Client: A helix of my target carries a tryptophan, its broad ring close to a histidine and two arginines. The protein is damage-inducible protein DinB from Pseudomonadota, possibly just one domain of it.

Target sequence: MQIAHYFTRLARYHAWATHRLLLDLAQLSDEEWHRDLRLFFGSVHRTVNHLLVADTIWYARFAEKPSLRIALDAELHADRAVLCAALAAAVDRWAPWVEAMEATRLDGDLVYTRTDGVAARIPFAPALGHVFNHATHHRGQITAGVTAMGHPGPSLDWASLLQIDTRSPA

Starting 66-residue minibinder: MKLTEEERERALRLYARGGLGPNYDPDNPDYPTDDPAFLRFLAYLFSKLTQEDADELYRQAYERKQ

This is the structural model for those sequences.
């Protein structure tokens, strides 16, 4: 499997897992959504905002859009429905972008300006992997919080998606 | 699934356009993420769909891509 195809599958997982998580998060009470679960960003609300912040910043870097000055703990949207819809739309951008990019970029560096104004240069393919790995990390924090509150939480296993994608017709 | 037939077809187009299905257009890869009507429809879907509904929509969008 070419590494570009691997990243396409990972980007699709990223979108699929996020959508599944957001379906469960829509069912939380407002108190549960804001409860301080002592997660790294405190609550589910703040962690979902961080997912959107990180996705937005990294997409701008990879898509060569202007640098963004957004605090990592910013509240981009206070309203849960707006926030979740914005994140769902944001994560859906990656798979088509990965499919359309010049595959030779995977062998080079990602060059960007950090939020503090300092120039950065890092290997492109590992940096792309970081986008998806970072989101998986925080999705795990959120699902742990959801189950700690007494909810079953969604299965976010990539193996489950792989089974769907490779399933033969009945 | 508690969606009307019209709502279901809109949801399938959403899943297909996001790179989850067969109708991805590489020349227009961005969703209209700043369109309030689009975001309202996404919020509506998340209020209506079960996990089973979403799995079925994903499978159908994937089959359209094939």
């Amino acid at each position: 499997m070419q590494i570009a195809h691997y990243f396409t599958r990972l980007a699709r997982y990223h979108a699929w897992a996020t959508h599944r998580l957001l379906l469960d998060l829509a069912q939380l009470s407002d108190e549960e959504w804001h409860r301080d679960l002592r997660l790294f960003f405190g609550s589910v609300h703040r962690t979902v905002n961080h997912l959107l912040v990180a996705d937005t910043i990294w997409y701008a870097r990879f898509a060569e859009k202007p640098s963004l000055r957004i605090a990592l703990d910013a509240e981009l949207h206070a309203d849960r429905a707006v926030l979740c819809a914005a994140l769902a739309a944001a994560v859906d951008r990656w798979a088509p972008w990965v499919e359309a990019m010049e595959a030779t970029r995977l062998d080079g560096d990602l060059v960007y300006t950090r939020t503090d104004g300092v120039a950065a240069r890092i290997p492109f393919a590992p940096a792309l992997g970081h986008v998806f790995n970072h989101a998986t990390h925080h999705r795990g924090q959120i699902t742990a919080g959801v189950t700690a509150m007494g909810h079953p939480g969604p299965s976010l296993d990539w193996a489950s998606l792989l089974q769907i994608d490779t399933r033969s017709p009945a | 699934m508690k969606l009307t037939e019209e709502e279901r077809e809109r949801a399938l187009r959403l899943y297909a356009r996001g790179g989850l299905g067969p109708n991805y257009d590489p020349d227009n890869p961005d969703y209209p993420t700043d369109d309030p009507a689009f975001l309202r429809f996404l919020a509506y879907l998340f209020s209506k769909l079960t996990q089973e509904d979403a799995d079925e929509l994903y499978r159908q969008a994937y089959e359209r891509k094939q």

Consultant: All the structures and binding effects we discuss are computed, not measured. The starting binder is our working design, and it has no reliable placement on the target.

Client: Do the binder substitutions G19->Y and A43->M strengthen its hold?

Consultant: No, predicted binding gets weaker. They add bulk to a loop and helix 2, but without a dependable pose, contacts cannot explain the loss.

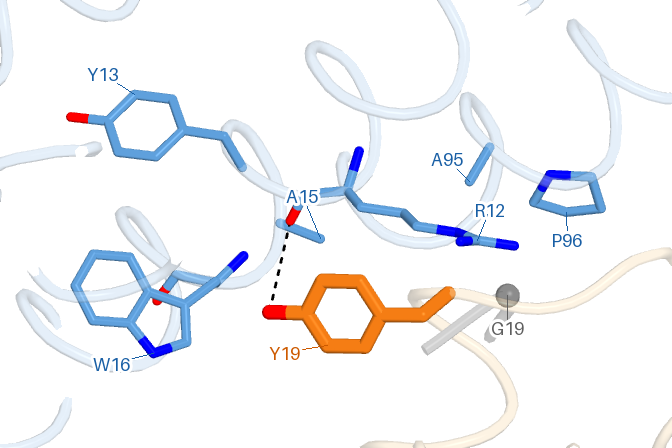
G19->Y near target W16, A95 and P96, with the old side chain gray, the new one orange and target residues blue. These views use one predicted model apiece and draw its polar contacts as dashes; the discussion ignores those that don't recur across predictions.

Client: After Y31->D and Q51->E, does it bind more or less avidly?

Consultant: Less avidly, the prediction suggests. A loop and helix 3 each gain a negative charge, and the placement stays uncertain.

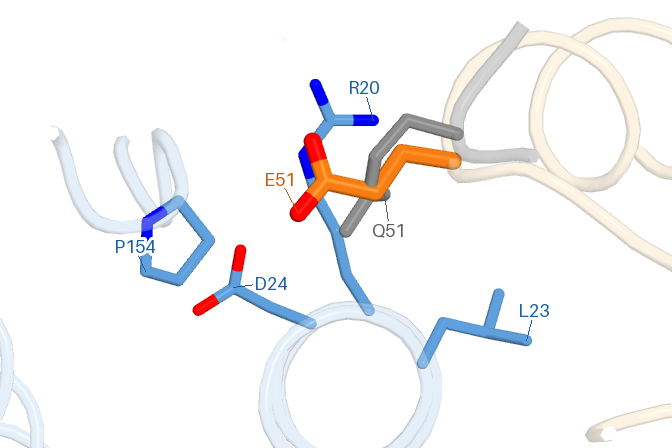
Q51->E with target R20, L23, D24 and P154.

Client: What's the effect of D55->M?

Consultant: Negative, as modelled. Helix 3 trades a short acid for a flexible, oily side chain, with no trustworthy contacts to interpret.

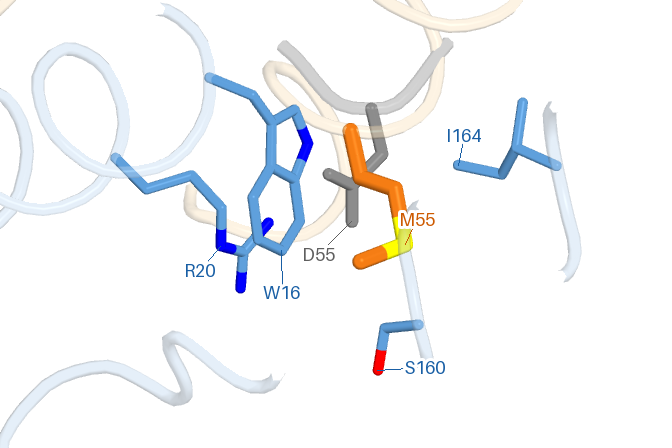
D55->M with target W16, R20 and I164.

Client: Do L20->G, Y24->F, L45->M and D55->P tighten the grip?

Consultant: No, it is expected to loosen. Glycine makes loops more flexible and proline can disrupt a helix, but this variant has no clear pose and the cause remains open.

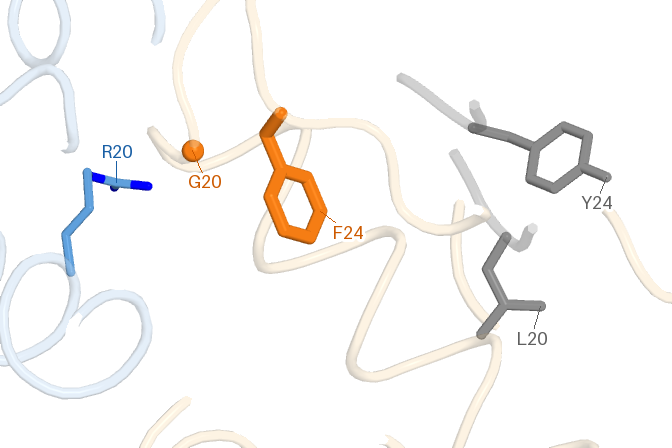
Y24->F and L20->G near target R20, with the old binder laid onto the new pose.

Client: With G19->W and T50->I, is binding more or less avid?

Consultant: Less avid, by prediction. Both loop positions become larger and more hydrophobic without settling the binder on a site.

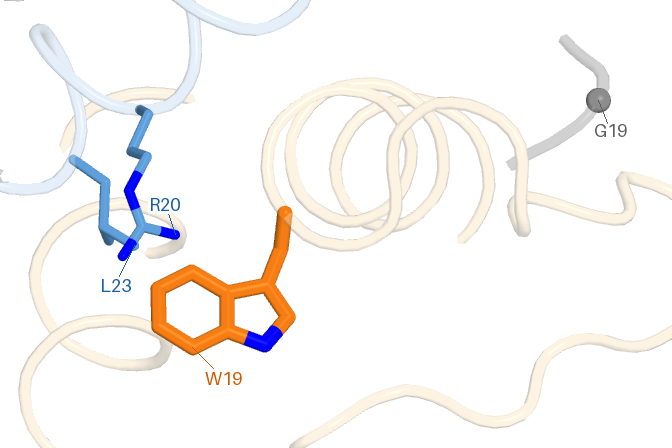
G19->W near target R20 and L23, with the old binder laid onto the new pose.

Client: What's the effect of Y15->N, D30->V, R59->W and K65->R?

Consultant: Negative, as computed. These span helix 1, a loop and helix 3, and no reliable interface emerges to explain the result. The starting sequence remains the working design.

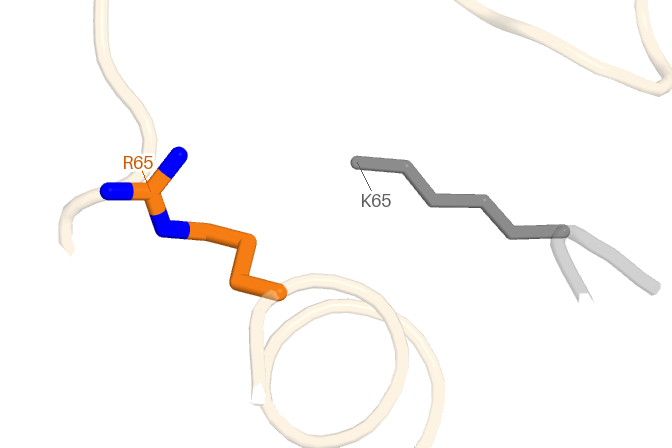
K65->R, with the old binder laid onto the new pose.

Client: Do F46->M and A54->Y strengthen the hold?

Consultant: Yes, predicted binding strengthens, and a definite pose appears. M46 in helix 2 nestles against target L22, C84, A85 and A88, while Y54 in helix 3 lies against target W16, H19 and L23. Pliable methionine plausibly suits that nonpolar patch, and tyrosine reaches further than alanine, though neither can be credited alone. Both enter the working design.

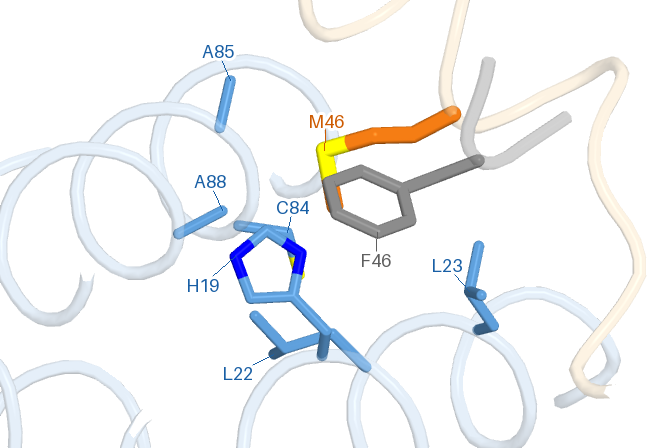
F46->M with target L22, C84, A85 and A88.

Client: After D55->L, does it bind more or less avidly?

Consultant: Less avidly in the model, and the pose becomes uncertain. Binder D55 hydrogen-bonds to target W16, forms a salt bridge with R20 and touches I164. Leucine is similar in size but can make neither polar link, which may explain the loss.

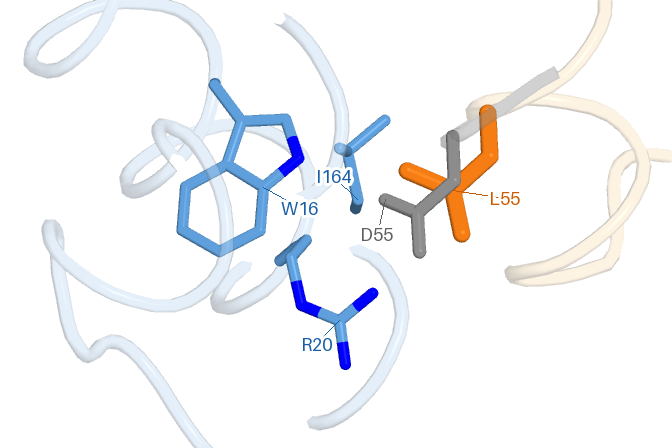
D55->L with target W16, R20 and I164.

Client: What do L39->A, Q51->M, Y58->G and R64->E do to binding?

Consultant: The predicted effect is strongly negative, with no dependable pose. In the working design, L39 meets target A85 and A86, Q51 hydrogen-bonds to the backbone of target R20, and Y58 covers target R12, W16 and L161. Binder R64 has no steady partner. Stripping away the leucine and the ring probably costs packing, but the blame cannot be divided.

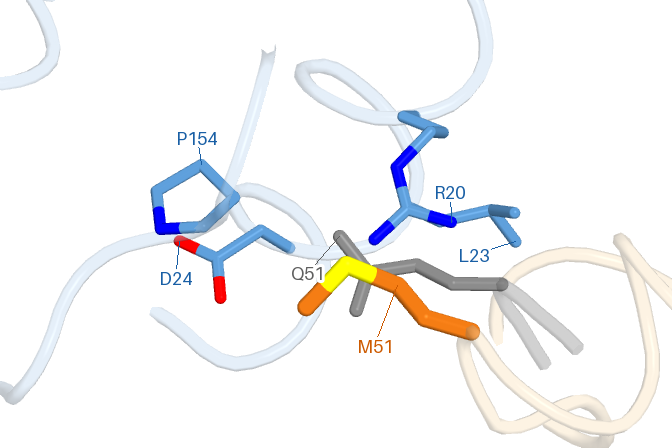
Q51->M with target R20, L23, D24 and P154.

Client: Do L39->Y, A43->F, M46->V and D55->I improve the grip?

Consultant: No, computed binding weakens and the placement turns unreliable. The new rings might crowd target A81, A85 and A86, valine has less reach than methionine, and isoleucine cannot replace binder D55's polar links. Any of these could contribute.

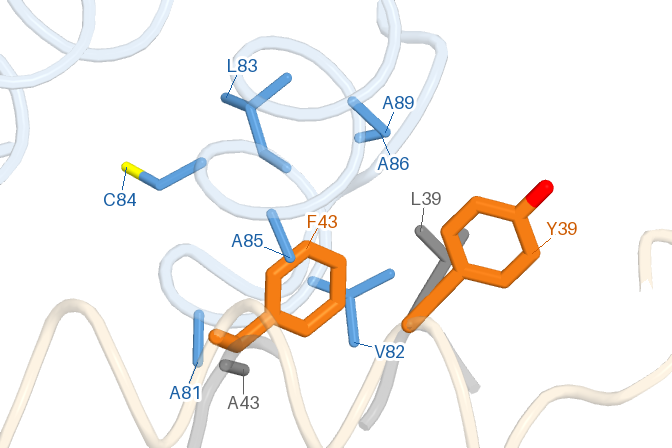
L39->Y and A43->F near target A81, A85 and A86, with the variant laid onto the earlier pose.

Client: After L42->H, is binding more or less avid?

Consultant: Apparently neither; predicted binding looks unchanged. This helix 2 position keeps target A85 and adds A89, while binder Y24 loses target R93 and binder L39 loses target A85 and A86. Gains and losses may cancel. The working design keeps leucine.

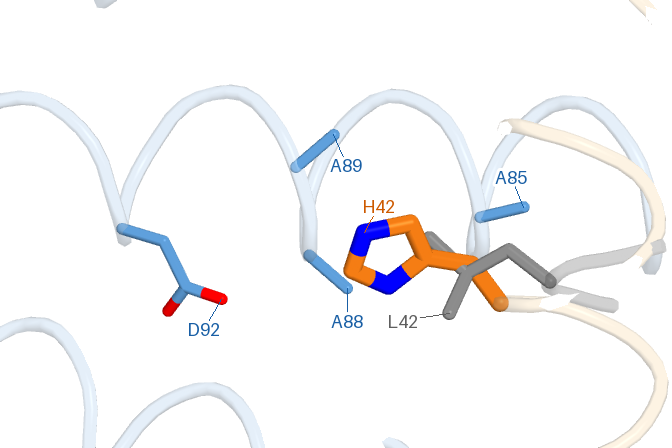
L42->H with target A85, A88, A89 and D92.

Client: What's the effect of L39->K?

Consultant: Strongly negative, as modelled, and no clear pose survives. The leucine rests on target A85 and A86, whose methyl groups offer a charge no partner, so lysine is probably a poor match.

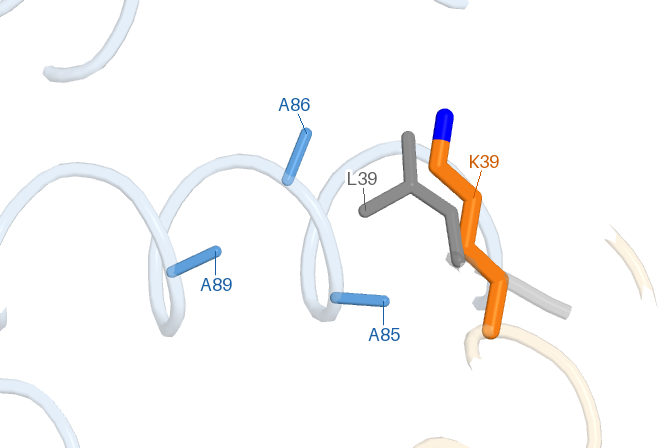
L39->K with target A85, A86 and A89.

Client: Do T33->P, L42->Y, M46->L and Q51->I strengthen the hold?

Consultant: Yes, predicted binding strengthens greatly, in a shifted pose. Where binder L42 meets only target A85, tyrosine also reaches A88 and A89 and hydrogen-bonds to D92. Binder L46 keeps target C84 and exchanges its other partners for L23. Binder I51 gives up glutamine's hydrogen bond but lies along target R20, L23 and D24. In the loop, P33 leaves target A89 and only grazes R93, while binder G18 gains a backbone hydrogen bond with that arginine.

Broader packing at binder positions 42 and 51 may help, though no substitution is isolated. All four join the working design.

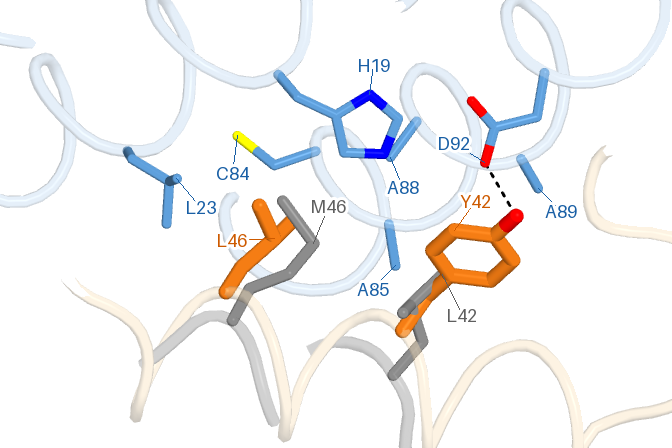
M46->L and L42->Y with target L23, C84, A85, A88, A89 and D92.

Client: After Y31->E, does it bind more or less avidly?

Consultant: Far more avidly, the prediction suggests. The loop tyrosine leans on target T56, A60 and L68, whereas glutamate has no steady contact. The binder shifts, bringing its R17 onto target D92, its Y24 onto target P96 and its P26 onto target R93. Its hydrogen bonds from G18 to target R93 and from Y42 to target D92 disappear. Perhaps the old ring holds the binder in a less favorable position, making the benefit indirect. E31 is carried forward.

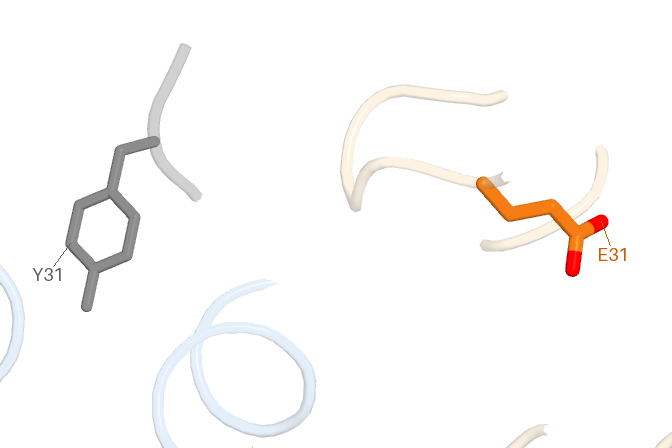
Y31->E, with the old binder laid onto the new pose.

Client: What's the effect of L39->V?

Consultant: Neutral, as computed. Leucine now touches target V82, and valine touches A81, V82 and A85. Either aliphatic side chain seems to suit this patch, and L39 stays.

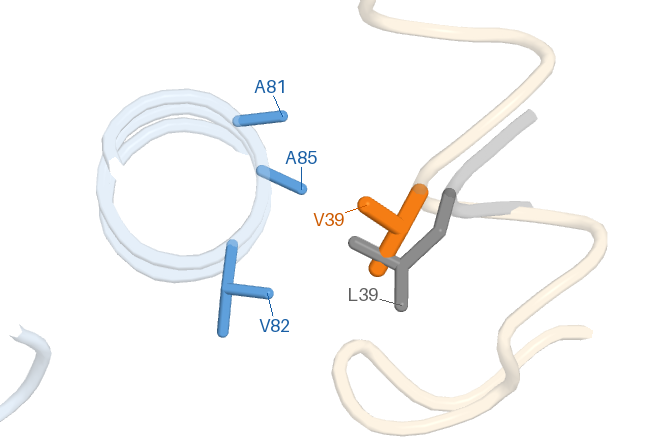
L39->V with target A81, V82 and A85.

Client: Does D55->E tighten the grip?

Consultant: No, predicted binding gets much weaker, although glutamate keeps both the hydrogen bond to target W16 and the salt bridge with R20. The pose moves: binder R17 loses target D92 and binder P26 loses target R93 and P96, even as binder Y42 regains target A89 and D92. The extra methylene may preserve the local links at the cost of displacing the rest.

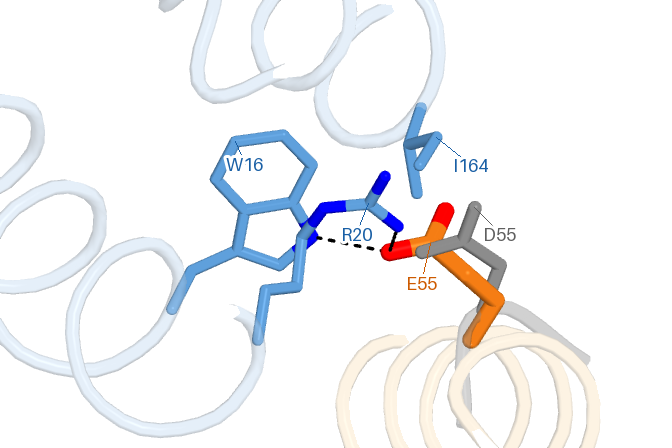
D55->E with target W16, R20 and I164.

Client: With L45->R, is binding more or less avid?

Consultant: Far less avid in the model, with no reliable placement. Binder L45 only brushes target L23, so lost contact hardly explains it. Arginine might disturb how helix 2 sits within the binder itself.

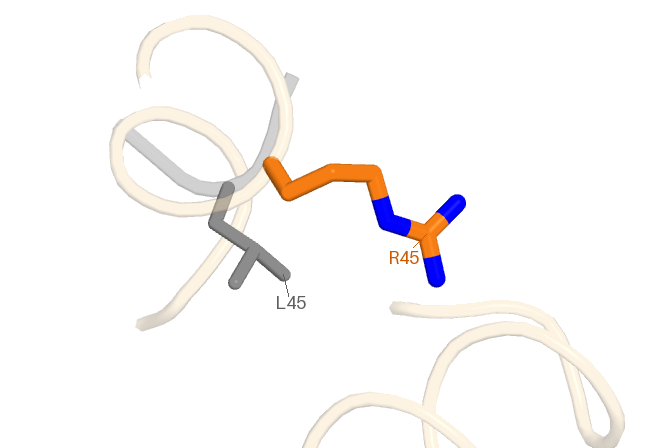
L45->R in the binder.

Client: What does Y42->K do to binding?

Consultant: The expected effect is strongly negative. In the working design, Y42 hydrogen-bonds to target H19 and fits against L22, C84, A85 and A88. Lysine instead meets target A89 and forms a salt bridge with D92, and the pose shifts. The new charge pair apparently cannot repay the loss of the ring's broad contact.

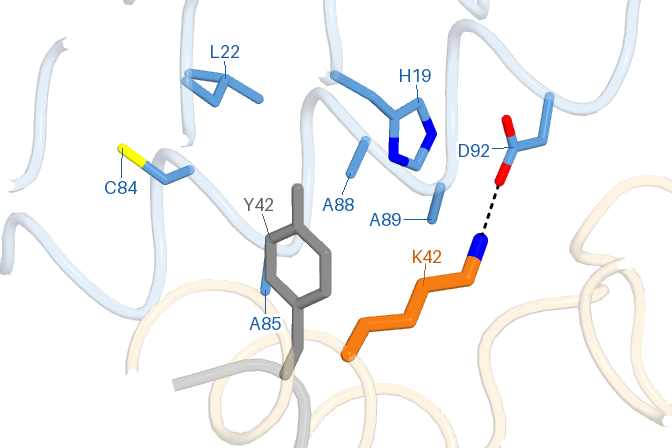
Y42->K with target H19, L22, A85, A89 and D92.

Client: Do P26->H and R59->W strengthen the hold?

Consultant: No, modelled binding weakens. Tryptophan in helix 3 keeps target I164, adds D165 and T166, and removes a positive charge near R167. However, binder loop position 26 moves from target R93 and P96 to W97 and A100, and binder D27 loses its hydrogen bond to target Y59. The shifted loop may outweigh any local gain, but the two substitutions cannot be separated. Neither is kept.

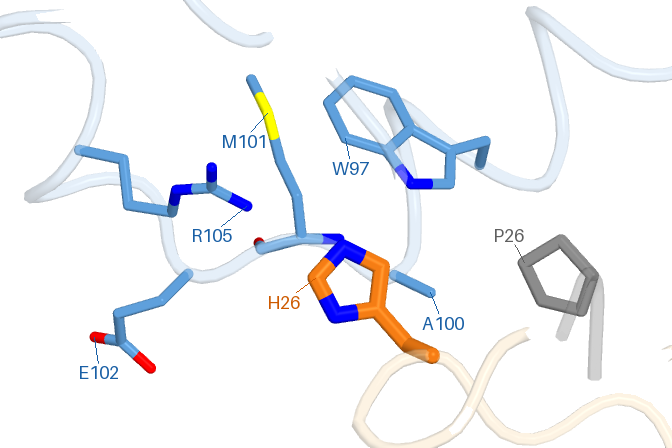
P26->H near target W97 and A100, with the old binder laid onto the new pose.

Client: Which design comes out best overall?

Consultant: The one carrying Y31->E, T33->P, L42->Y, F46->L, Q51->I and A54->Y. It is predicted to bind far better than the start, with a confidently modelled interface.

Its sequence: MKLTEEERERALRLYARGGLGPNYDPDNPDEPPDDPAFLRFYAYLLSKLTIEDYDELYRQAYERKQ

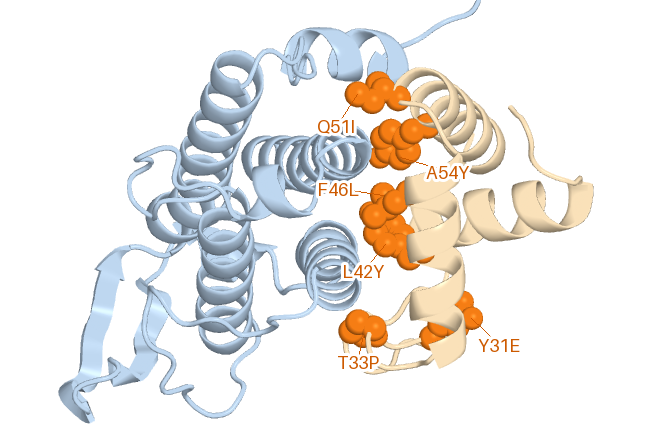
The final complex, with the target pale blue, the binder pale orange and side chains that differ from the start as orange spheres.

Client: What does this target want from a binder?

Consultant: The predictions favor aromatic rings around target W16, supplied by binder Y54 and Y58, and a short acid at binder position 55 linking target W16 and R20. On helix 2, they favor tyrosine at 42, against target H19 and the alanine-rich helix, and leucine or valine at 39. Binder L46 and I51 add nonpolar contact along target R20, L22 and L23, though their benefit, like Y54's, appears only in combinations. In the favored pose, the binder's loop rests P26 on target R93 and P96 and pairs D27 with target Y59 and K65, with glutamate preferred over tyrosine at binder position 31.

They argue against positive charges at binder positions 39, 42 and 45, and against making D55 longer or hydrophobic. Even a substitution that keeps its own contacts can lower predicted binding, so check how the whole binder sits.